# Antibody design against a PEGA domain-containing protein

The target is a PEGA domain-containing protein from Brevundimonas.

Target sequence: MIVVYDQQGRIQYTVDDPYPPELEETYSALEAEQADFNYHDEPQADVIGCYVDMVGRVVTPRPEMDVAVTGATLSNLPAGATVAVDSVFVVEDAPLAVTLEAVDAGAYSVRVSKWPYLDFETTMELTP

Starting antibody Fv, numbered sequentially along each chain: VH: QVQLVQSGAEVKKPGASVKVSCKASGYTFTNYILHWVRQAPGQGLEWIGKIKEHNLTTHFNQKFEDRATLTVDRSTSTVYMELSSLRSEDTAVYYCAKTKSSYLFYWGQGTTVTVSS VL: DIQMTQSPSSLSASVGDRVTITCRTSGNIDLSIAWYQQKPGKAPKLLIYNNVFLADAVPSRFSGSGSGTDYTLTISSLQPEDFATYYCQHQYGHLWTFGGGTKVEIK

Predicted complex (target, then binder):
Amino acid sequence: MIVVYDQQGRIQYTVDDPYPPELEETYSALEAEQADFNYHDEPQADVIGCYVDMVGRVVTPRPEMDVAVTGATLSNLPAGATVAVDSVFVVEDAPLAVTLEAVDAGAYSVRVSKWPYLDFETTMELTP
Amino acid sequence: QVQLVQSGAEVKKPGASVKVSCKASGYTFTNYILHWVRQAPGQGLEWIGKIKEHNLTTHFNQKFEDRATLTVDRSTSTVYMELSSLRSEDTAVYYCAKTKSSYLFYWGQGTTVTVSS
Amino acid sequence: DIQMTQSPSSLSASVGDRVTITCRTSGNIDLSIAWYQQKPGKAPKLLIYNNVFLADAVPSRFSGSGSGTDYTLTISSLQPEDFATYYCQHQYGHLWTFGGGTKVEIK
Repeated sequence: MIVVYDQQGRIQYTVDDPYPPELEETYSALEAEQADFNYHDEPQADVIGCYVDMVGRVVTPRPEMDVAVTGATLSNLPAGATVAVDSVFVVEDAPLAVTLEAVDAGAYSVRVSKWPYLDFETTMELTP
Repeated sequence: QVQLVQSGAEVKKPGASVKVSCKASGYTFTNYILHWVRQAPGQGLEWIGKIKEHNLTTHFNQKFEDRATLTVDRSTSTVYMELSSLRSEDTAVYYCAKTKSSYLFYWGQGTTVTVSS
Repeated sequence: DIQMTQSPSSLSASVGDRVTITCRTSGNIDLSIAWYQQKPGKAPKLLIYNNVFLADAVPSRFSGSGSGTDYTLTISSLQPEDFATYYCQHQYGHLWTFGGGTKVEIK
């Protein structure tokens, strides 16, 4: 298959075999003209959970975050992560550890995002 | 559909080493966090250690730090746990397990290691 | 190092009984506890994470509670399929510790 990706290695789409032979000429021209258009031929792989590592231009599985949860604190975060609480409240550019607070005590869904990591998801008890 | 398939049972003599493999089905396993846990006959679960596949960082239960080694073969999506200087107390079922949300959701079938003379 | 002590080490109960299993810790773990079920000859299965939250597809008869150094797994109405050994587990930084286990036998 062909994988098409941006400057951060985000896979935009794939082209399955068989494909028209002239497609490679078209894509080579697009890659030369557009910094945000990159492609290469890839053996059959699951690309849904992958990114392209731009150092070697290698299709690579997205890593898991090694997040620790202690009370209302998230730790071992990748630097500059986004922390979303109940998908409504957001902490952007987070430090390596974040202590969350809530107006009402209760259970909250929490998501941590940082490219190229897979999203980390959990449920936490939060207090005022 | 994460599946973890471990290598077969092993019989070893005291002082030998054992190397247990854990293979994910498909391509996607090579950048996960993998744990090893053992269970001696009639005993509880004992955490051995973990490896972060994306940067090969390891952490161990202090009990195993001097004898346990975790490695990854990315070409085969296989993680290995090697335990050296085996003793009869190392007779156990050895599990690999993968995290989801920092807890062990996916477990291999277990590998029985028997250490006897 | 946090020590985890489960009690009782074993118990026998009838179908329909309320069962409680305790996990005491040598220091405050601040809700950082999970519970696993293991049936004979099988790998463990996650039941409860972050003290109180059910893992996917776990029946609502299971619940977790506690704070500080004292934590409890409760089965509100014991079923025949709940014959198993139960383990508490906690993470401190990168280090994982399991409790000694509690074997539940059905009368």

Every structure and effect described here comes from a prediction model, and binding has not been measured.

## Light-chain leucine 31 to glutamate

Changing light-chain leucine 31 to glutamate is predicted to weaken binding greatly. In the starting design, our first template, this CDR-L1 leucine only grazes the target's Gly71 and Glu125. With glutamate, the antibody cannot be placed reliably on the target. Repulsion between the new carboxylate and Glu125 is a plausible cause. Leucine stays.

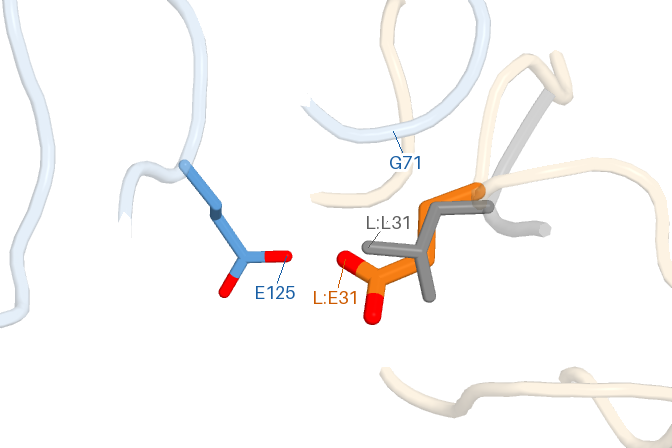
Light-chain leucine 31 to glutamate on the template's pose, near target Gly71 and Glu125, with the old side chain gray, the new one orange and target residues blue. Only one of the repeated predictions is pictured each time, with dashes for its possible hydrogen bonds; the text follows the consensus of the predictions, so the two can differ.

## Light-chain aspartate 30 to proline and leucine 31 to phenylalanine

Together, light-chain aspartate 30 to proline and leucine 31 to phenylalanine are predicted to be very damaging. Asp30 rests against the target's Thr70 and makes a backbone-to-backbone hydrogen bond with Gly71, whereas the mutant has no dependable pose. Proline lacks an amide hydrogen and restricts the backbone, which could disturb this arrangement, but this design alone cannot separate the mutations. Neither is kept.

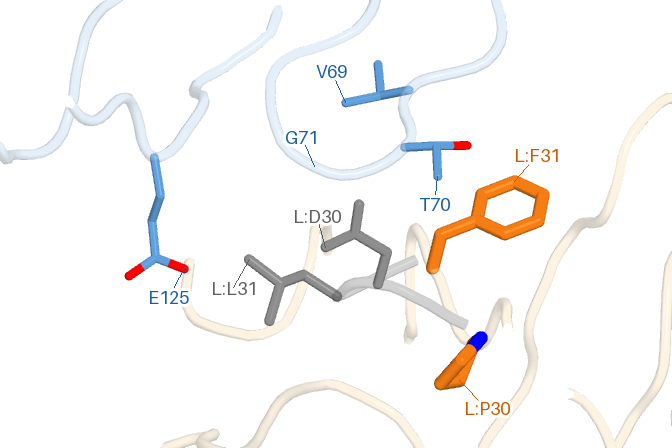
Light-chain aspartate 30 to proline and leucine 31 to phenylalanine on the template's pose, near target Thr70, Gly71 and Glu125.

## Light-chain leucine 31 to phenylalanine

By itself, light-chain leucine 31 to phenylalanine is predicted to be tolerated. The ring brushes the target's Gly71 but no longer Glu125. Light-chain Ser32 and Gln91 gain packing against target Thr70 and Ala68, respectively, while light-chain Asn50 loses its contact with Val69. This points to proline, alone or in combination, as the previous design's problem. With no clear gain, the template keeps leucine.

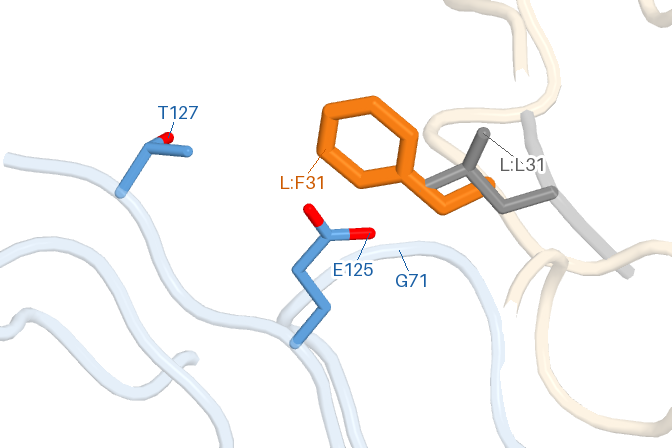
Light-chain leucine 31 to phenylalanine, with target Gly71, Glu125 and Thr127.

## Heavy-chain lysine 50 to asparagine

Mutating heavy-chain lysine 50 to asparagine is expected to hurt. This CDR-H2 lysine forms a salt bridge with the target's Asp66. Asparagine, shorter and neutral, makes no lasting contact, and the antibody adopts a different pose. The charge pair probably helps position the antibody, and lysine is retained.

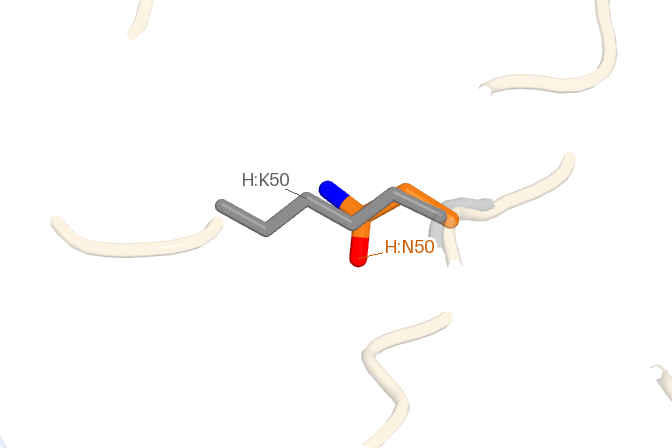
Heavy-chain lysine 50 to asparagine, with the old binder laid onto the new pose and no target residue close enough to draw.

## Heavy-chain tyrosine 27 to phenylalanine

For heavy-chain tyrosine 27 to phenylalanine, the predicted effect is neutral. The CDR-H1 tyrosine just reaches the target's Asp46, and phenylalanine touches Gln44 equally lightly. The hydroxyl seems to contribute little at this edge of the interface. The template is unchanged.

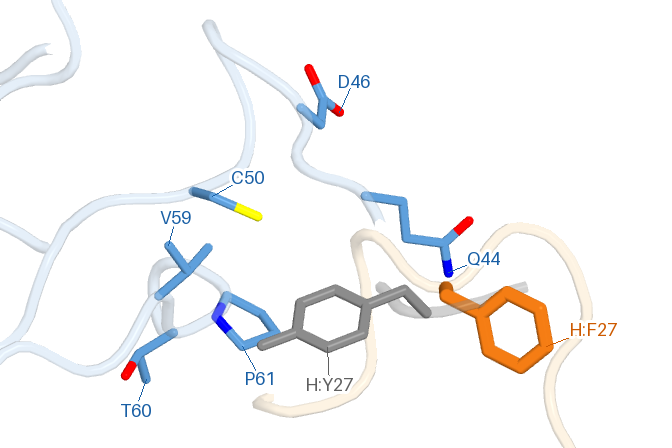
Heavy-chain tyrosine 27 to phenylalanine, with target residues including Gln44 and Asp46.

## Heavy-chain serine 101 to glycine

Changing heavy-chain serine 101 to glycine is predicted to strengthen binding. The CDR-H3 serine hydrogen-bonds to the backbone of the target's Glu121, while glycine makes only glancing contact with Phe120 and Glu121. Those contacts do not explain the gain. Glycine allows backbone angles that other residues disfavor, so it may let the loop sit more comfortably against this target strand. This design becomes the template.

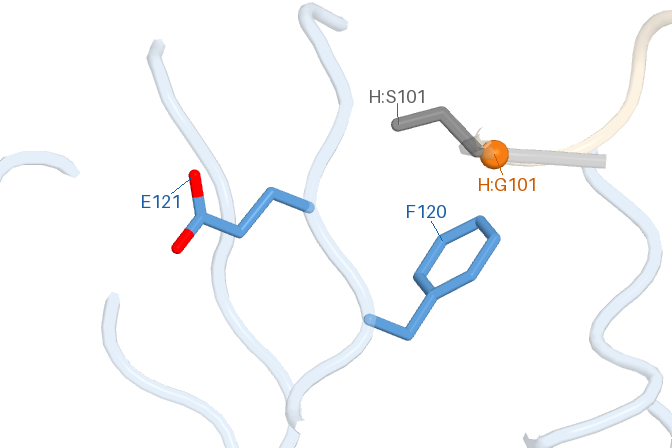
Heavy-chain serine 101 to glycine, with target Phe120 and Glu121.

## Light-chain serine 32 to tyrosine

Light-chain serine 32 to tyrosine is predicted to be very harmful. In CDR-L1, Ser32 hydrogen-bonds to the backbone of the target's Val69 and lies against Thr70. No convincing complex emerges with tyrosine. Although it also has a hydroxyl, its ring is probably too bulky for a position so close to the target's main chain. Serine stays.

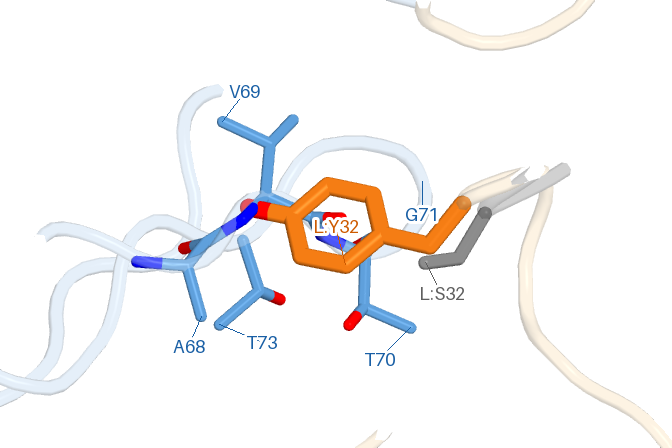
Light-chain serine 32 to tyrosine on the template's pose, near target Val69, Thr70 and Gly71.

## Heavy-chain asparagine 31 and light-chain asparagine 50 to aspartate

The predicted effect of changing both heavy-chain asparagine 31 and light-chain asparagine 50 to aspartate is strongly negative. Asn31, in CDR-H1, hydrogen-bonds to the backbone of the target's Pro61 and packs against Pro61 and Pro63. Asn50, in CDR-L2, contacts target Val69 and hydrogen-bonds to Thr122 and the Thr123 backbone. The mutant's placement is uncertain.

Aspartate keeps asparagine's shape, but its side chain cannot donate hydrogen bonds and brings negative charge to an acidic surface. Either mutation could be responsible, and both are dropped.

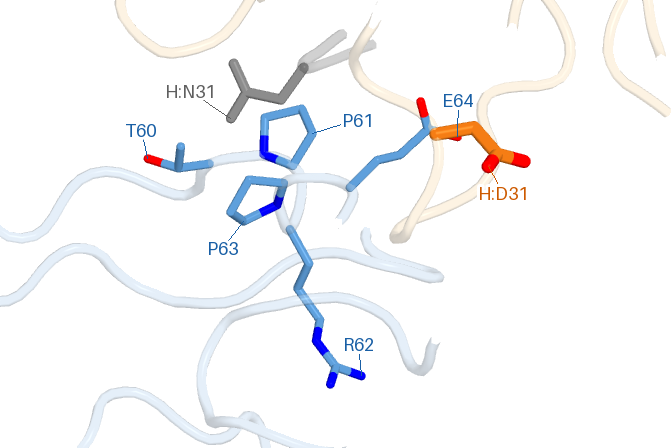
Heavy-chain asparagine 31 to aspartate on the template's pose, near target Pro61, Pro63 and Glu64.

## Heavy-chain tyrosine 103 to glutamate and light-chain valine 52 to lysine

Combining heavy-chain tyrosine 103 to glutamate with light-chain valine 52 to lysine is predicted to be advantageous. Position 103, in CDR-H3, has no consistent target contact before or after. In CDR-L2, Val52 merely packs against the target's Glu125, whereas lysine forms a salt bridge with it.

Other contacts shift too. Heavy-chain Ser102 trades its hydrogen bond to the target's Val67 backbone for packing against Phe120. Light-chain Ser32 gains packing with target Val69 and a hydrogen bond to the Gly71 backbone, while light-chain Asp30 lets go of Thr70 and Gly71. The salt bridge is an attractive explanation, but the mutations' contributions cannot be separated here. Both enter the template.

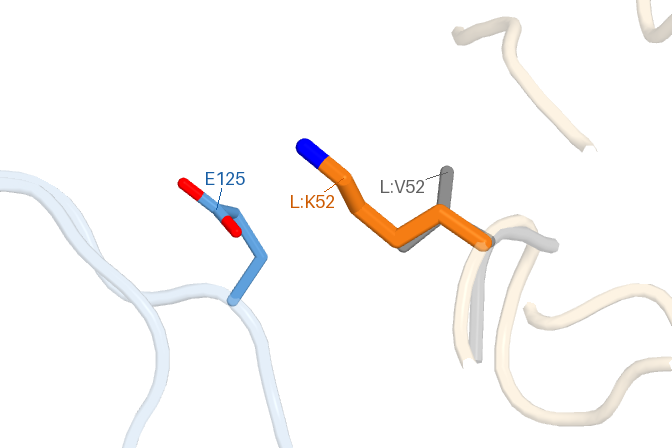
Light-chain valine 52 to lysine, with target Glu125.

## Heavy-chain tyrosine 27 to arginine

Heavy-chain tyrosine 27 to arginine is predicted to be harmless, though no better. Tyr27 has no persistent target contact in this template, and arginine finds none either, despite the target's Asp46 nearby. Positive charge apparently adds little without a partner it can engage. Tyrosine remains.

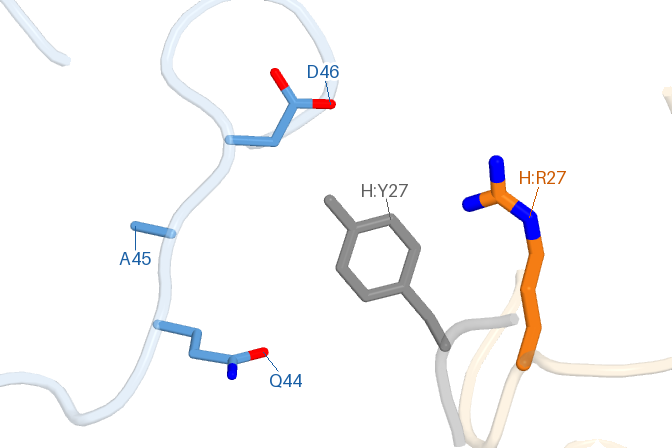
Heavy-chain tyrosine 27 to arginine, with target Gln44, Ala45 and Asp46.

## Heavy-chain phenylalanine 29 to tyrosine

Changing heavy-chain phenylalanine 29 to tyrosine is expected to make little difference. The CDR-H1 phenylalanine lies against the target's Thr60 and Pro61, and tyrosine keeps only the Pro61 contact. Either aromatic ring seems to suit the proline, and the added hydroxyl gains no target partner. The template keeps phenylalanine.

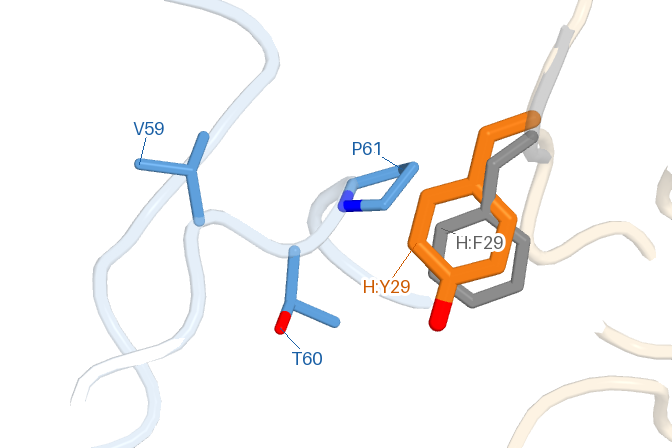
Heavy-chain phenylalanine 29 to tyrosine, with target Val59, Thr60 and Pro61.

## Heavy-chain lysine 98 to threonine and light-chain glycine 93 to leucine

Heavy-chain lysine 98 to threonine, paired with light-chain glycine 93 to leucine, is predicted to weaken binding sharply. Lys98 in CDR-H3 forms a salt bridge with the target's Glu64, and the backbone of Gly93 in CDR-L3 hydrogen-bonds to target Asn76. The mutant yields no trustworthy pose. Threonine cannot supply the charge, and leucine may crowd or reshape its loop, so either could be the cause. Neither is carried forward.

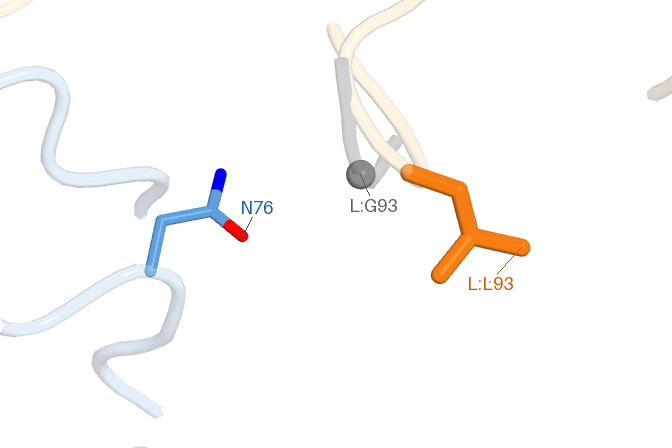
Light-chain glycine 93 to leucine on the template's pose, near target Asn76.

## Heavy-chain lysine 50 to glycine

Mutating heavy-chain lysine 50 to glycine is expected to hurt considerably. Without the side chain that pairs with the target's Asp66, the antibody has no well-defined position. Glycine and asparagine both give up lysine's reach and charge, suggesting that this salt bridge matters even though heavy-chain Lys52 pairs with the same aspartate. Lys50 stays.

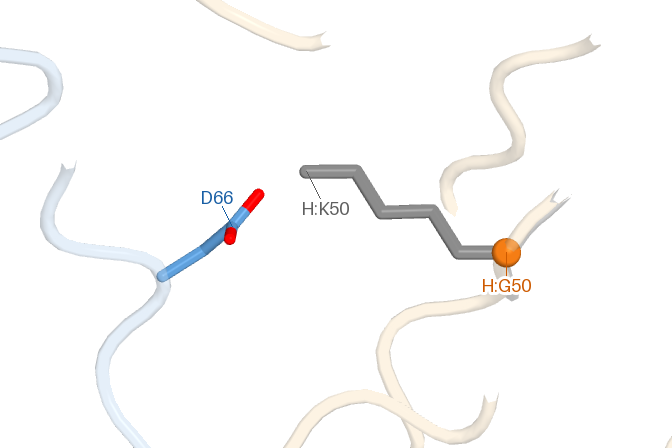
Heavy-chain lysine 50 to glycine on the template's pose, near target Asp66.

## Light-chain serine 32 to threonine

For light-chain serine 32 to threonine, the predicted effect is negative. Like serine, threonine hydrogen-bonds to the target backbone at Val69 and Gly71 and packs against Val69. Light-chain Lys52 even adds packing with target Glu125, so the contacts do not account for the decline. Taken with the tyrosine result, it suggests a tight site where even an extra methyl group is awkward. Serine is retained.

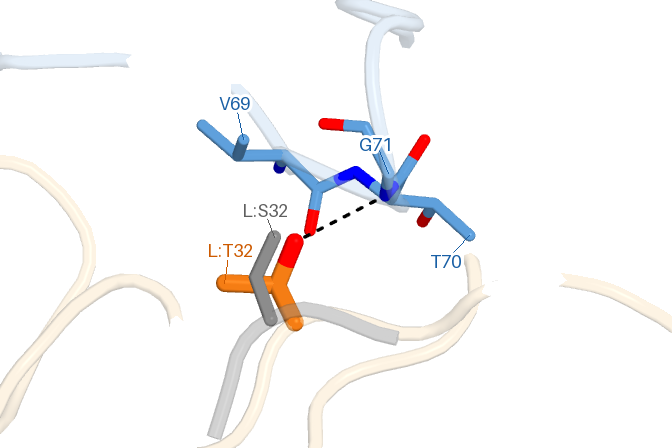
Light-chain serine 32 to threonine, with target Val69, Thr70 and Gly71.

## Light-chain isoleucine 29 to glutamate and tyrosine 92 to leucine

Light-chain isoleucine 29 to glutamate and tyrosine 92 to leucine are together predicted to be tolerated. Ile29 in CDR-L1 skims the target's Thr70, and glutamate loses that contact. Tyr92 in CDR-L3 packs against the same threonine, which leucine only brushes. Close packing here appears dispensable, although opposing effects could be canceling. The template stays as it is.

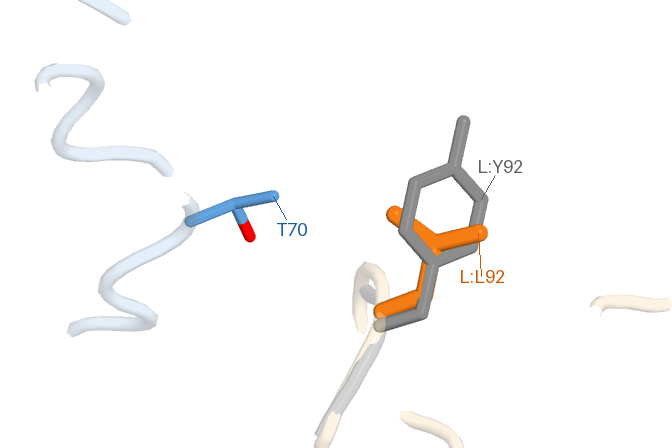
Light-chain tyrosine 92 to leucine, with target Thr70.

## Light-chain lysine 52 to glutamine

Changing light-chain lysine 52 to glutamine is predicted to be highly damaging. Glutamine is long and polar but cannot reproduce the salt bridge with the target's Glu125, and no reliable pose is found. This supports a role for the charge in the current template. Earlier templates hold a pose with valine here, however, so the need may depend on context, perhaps including heavy-chain Glu103. Lysine is kept.

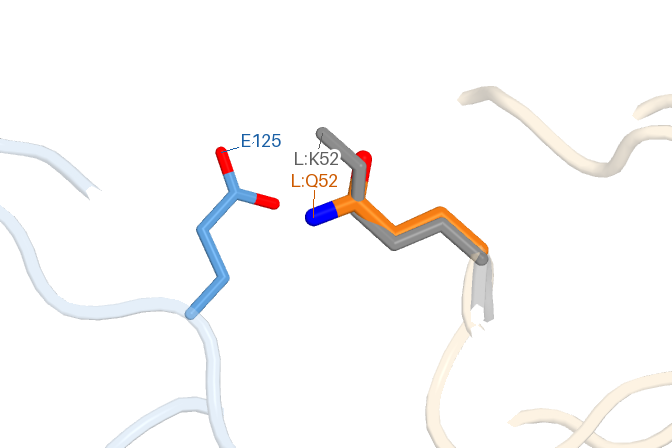
Light-chain lysine 52 to glutamine, with target Glu125.

## Light-chain tyrosine 49 to aspartate

Light-chain tyrosine 49 to aspartate is predicted to weaken binding greatly. This framework tyrosine both hydrogen-bonds to and packs against the target's Thr123, while the mutant leaves the complex poorly defined. Aspartate probably lacks the reach and surface for either role, and it adds negative charge near an acidic strand. Tyrosine stays.

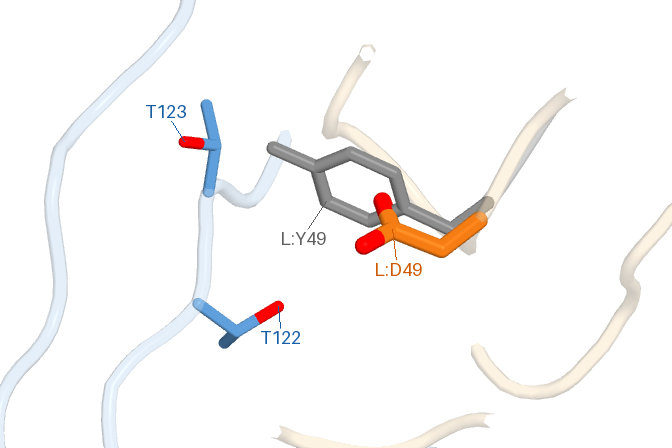
Light-chain tyrosine 49 to aspartate on the template's pose, near target Thr122 and Thr123.

## The resulting antibody

The best design carries heavy-chain serine 101 to glycine, heavy-chain tyrosine 103 to glutamate and light-chain valine 52 to lysine. It is predicted to bind far better than the starting antibody, although the modelled interface is only moderately certain.

Final sequence: VH: QVQLVQSGAEVKKPGASVKVSCKASGYTFTNYILHWVRQAPGQGLEWIGKIKEHNLTTHFNQKFEDRATLTVDRSTSTVYMELSSLRSEDTAVYYCAKTKGSELFYWGQGTTVTVSS VL: DIQMTQSPSSLSASVGDRVTITCRTSGNIDLSIAWYQQKPGKAPKLLIYNNKFLADAVPSRFSGSGSGTDYTLTISSLQPEDFATYYCQHQYGHLWTFGGGTKVEIK

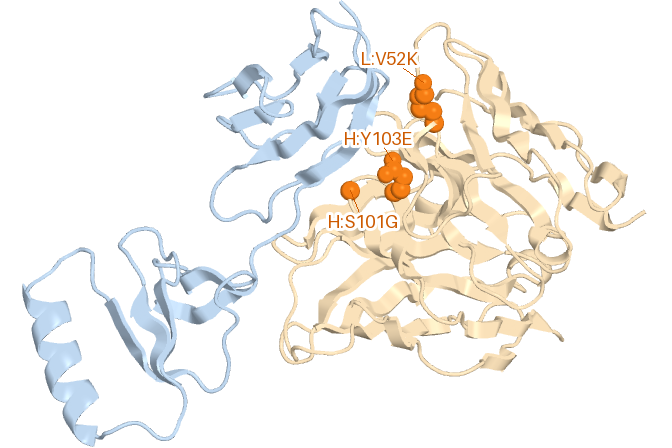
The whole final complex, with the target pale blue, the binder pale orange and side chains that differ from the start as orange spheres.

## What this target wants from a binder

The predictions favor positive charges placed directly against the target's acidic residues: heavy-chain Lys50 and Lys52 at Asp66, heavy-chain Lys98 at Glu64, and light-chain Lys52 at Glu125. Single mutations support heavy-chain Lys50 and light-chain Lys52 most directly. Charge at the peripheral heavy-chain position 27 brings no predicted benefit.

Near the target's main chain, the predictions favor small residues, with serine at light-chain 32 beside Val69 and Gly71, and glycine at heavy-chain 101 beside Phe120 and Glu121. Aromatic rings supply packing: light-chain Tyr49 at target Thr123, heavy-chain Phe29 or tyrosine at Pro61, and the untested light-chain Phe53 across Ala107 and Thr123 to Glu125. Heavy-chain Asn31 and light-chain Asn50 provide neutral hydrogen-bonding groups, though they are tested only as a pair.

The predictions argue against removing the paired lysines, enlarging light-chain Ser32, or placing acidic side chains at light-chain 31 or 49. With less certainty, they also disfavor proline at light-chain 30 and aspartate in place of those asparagines.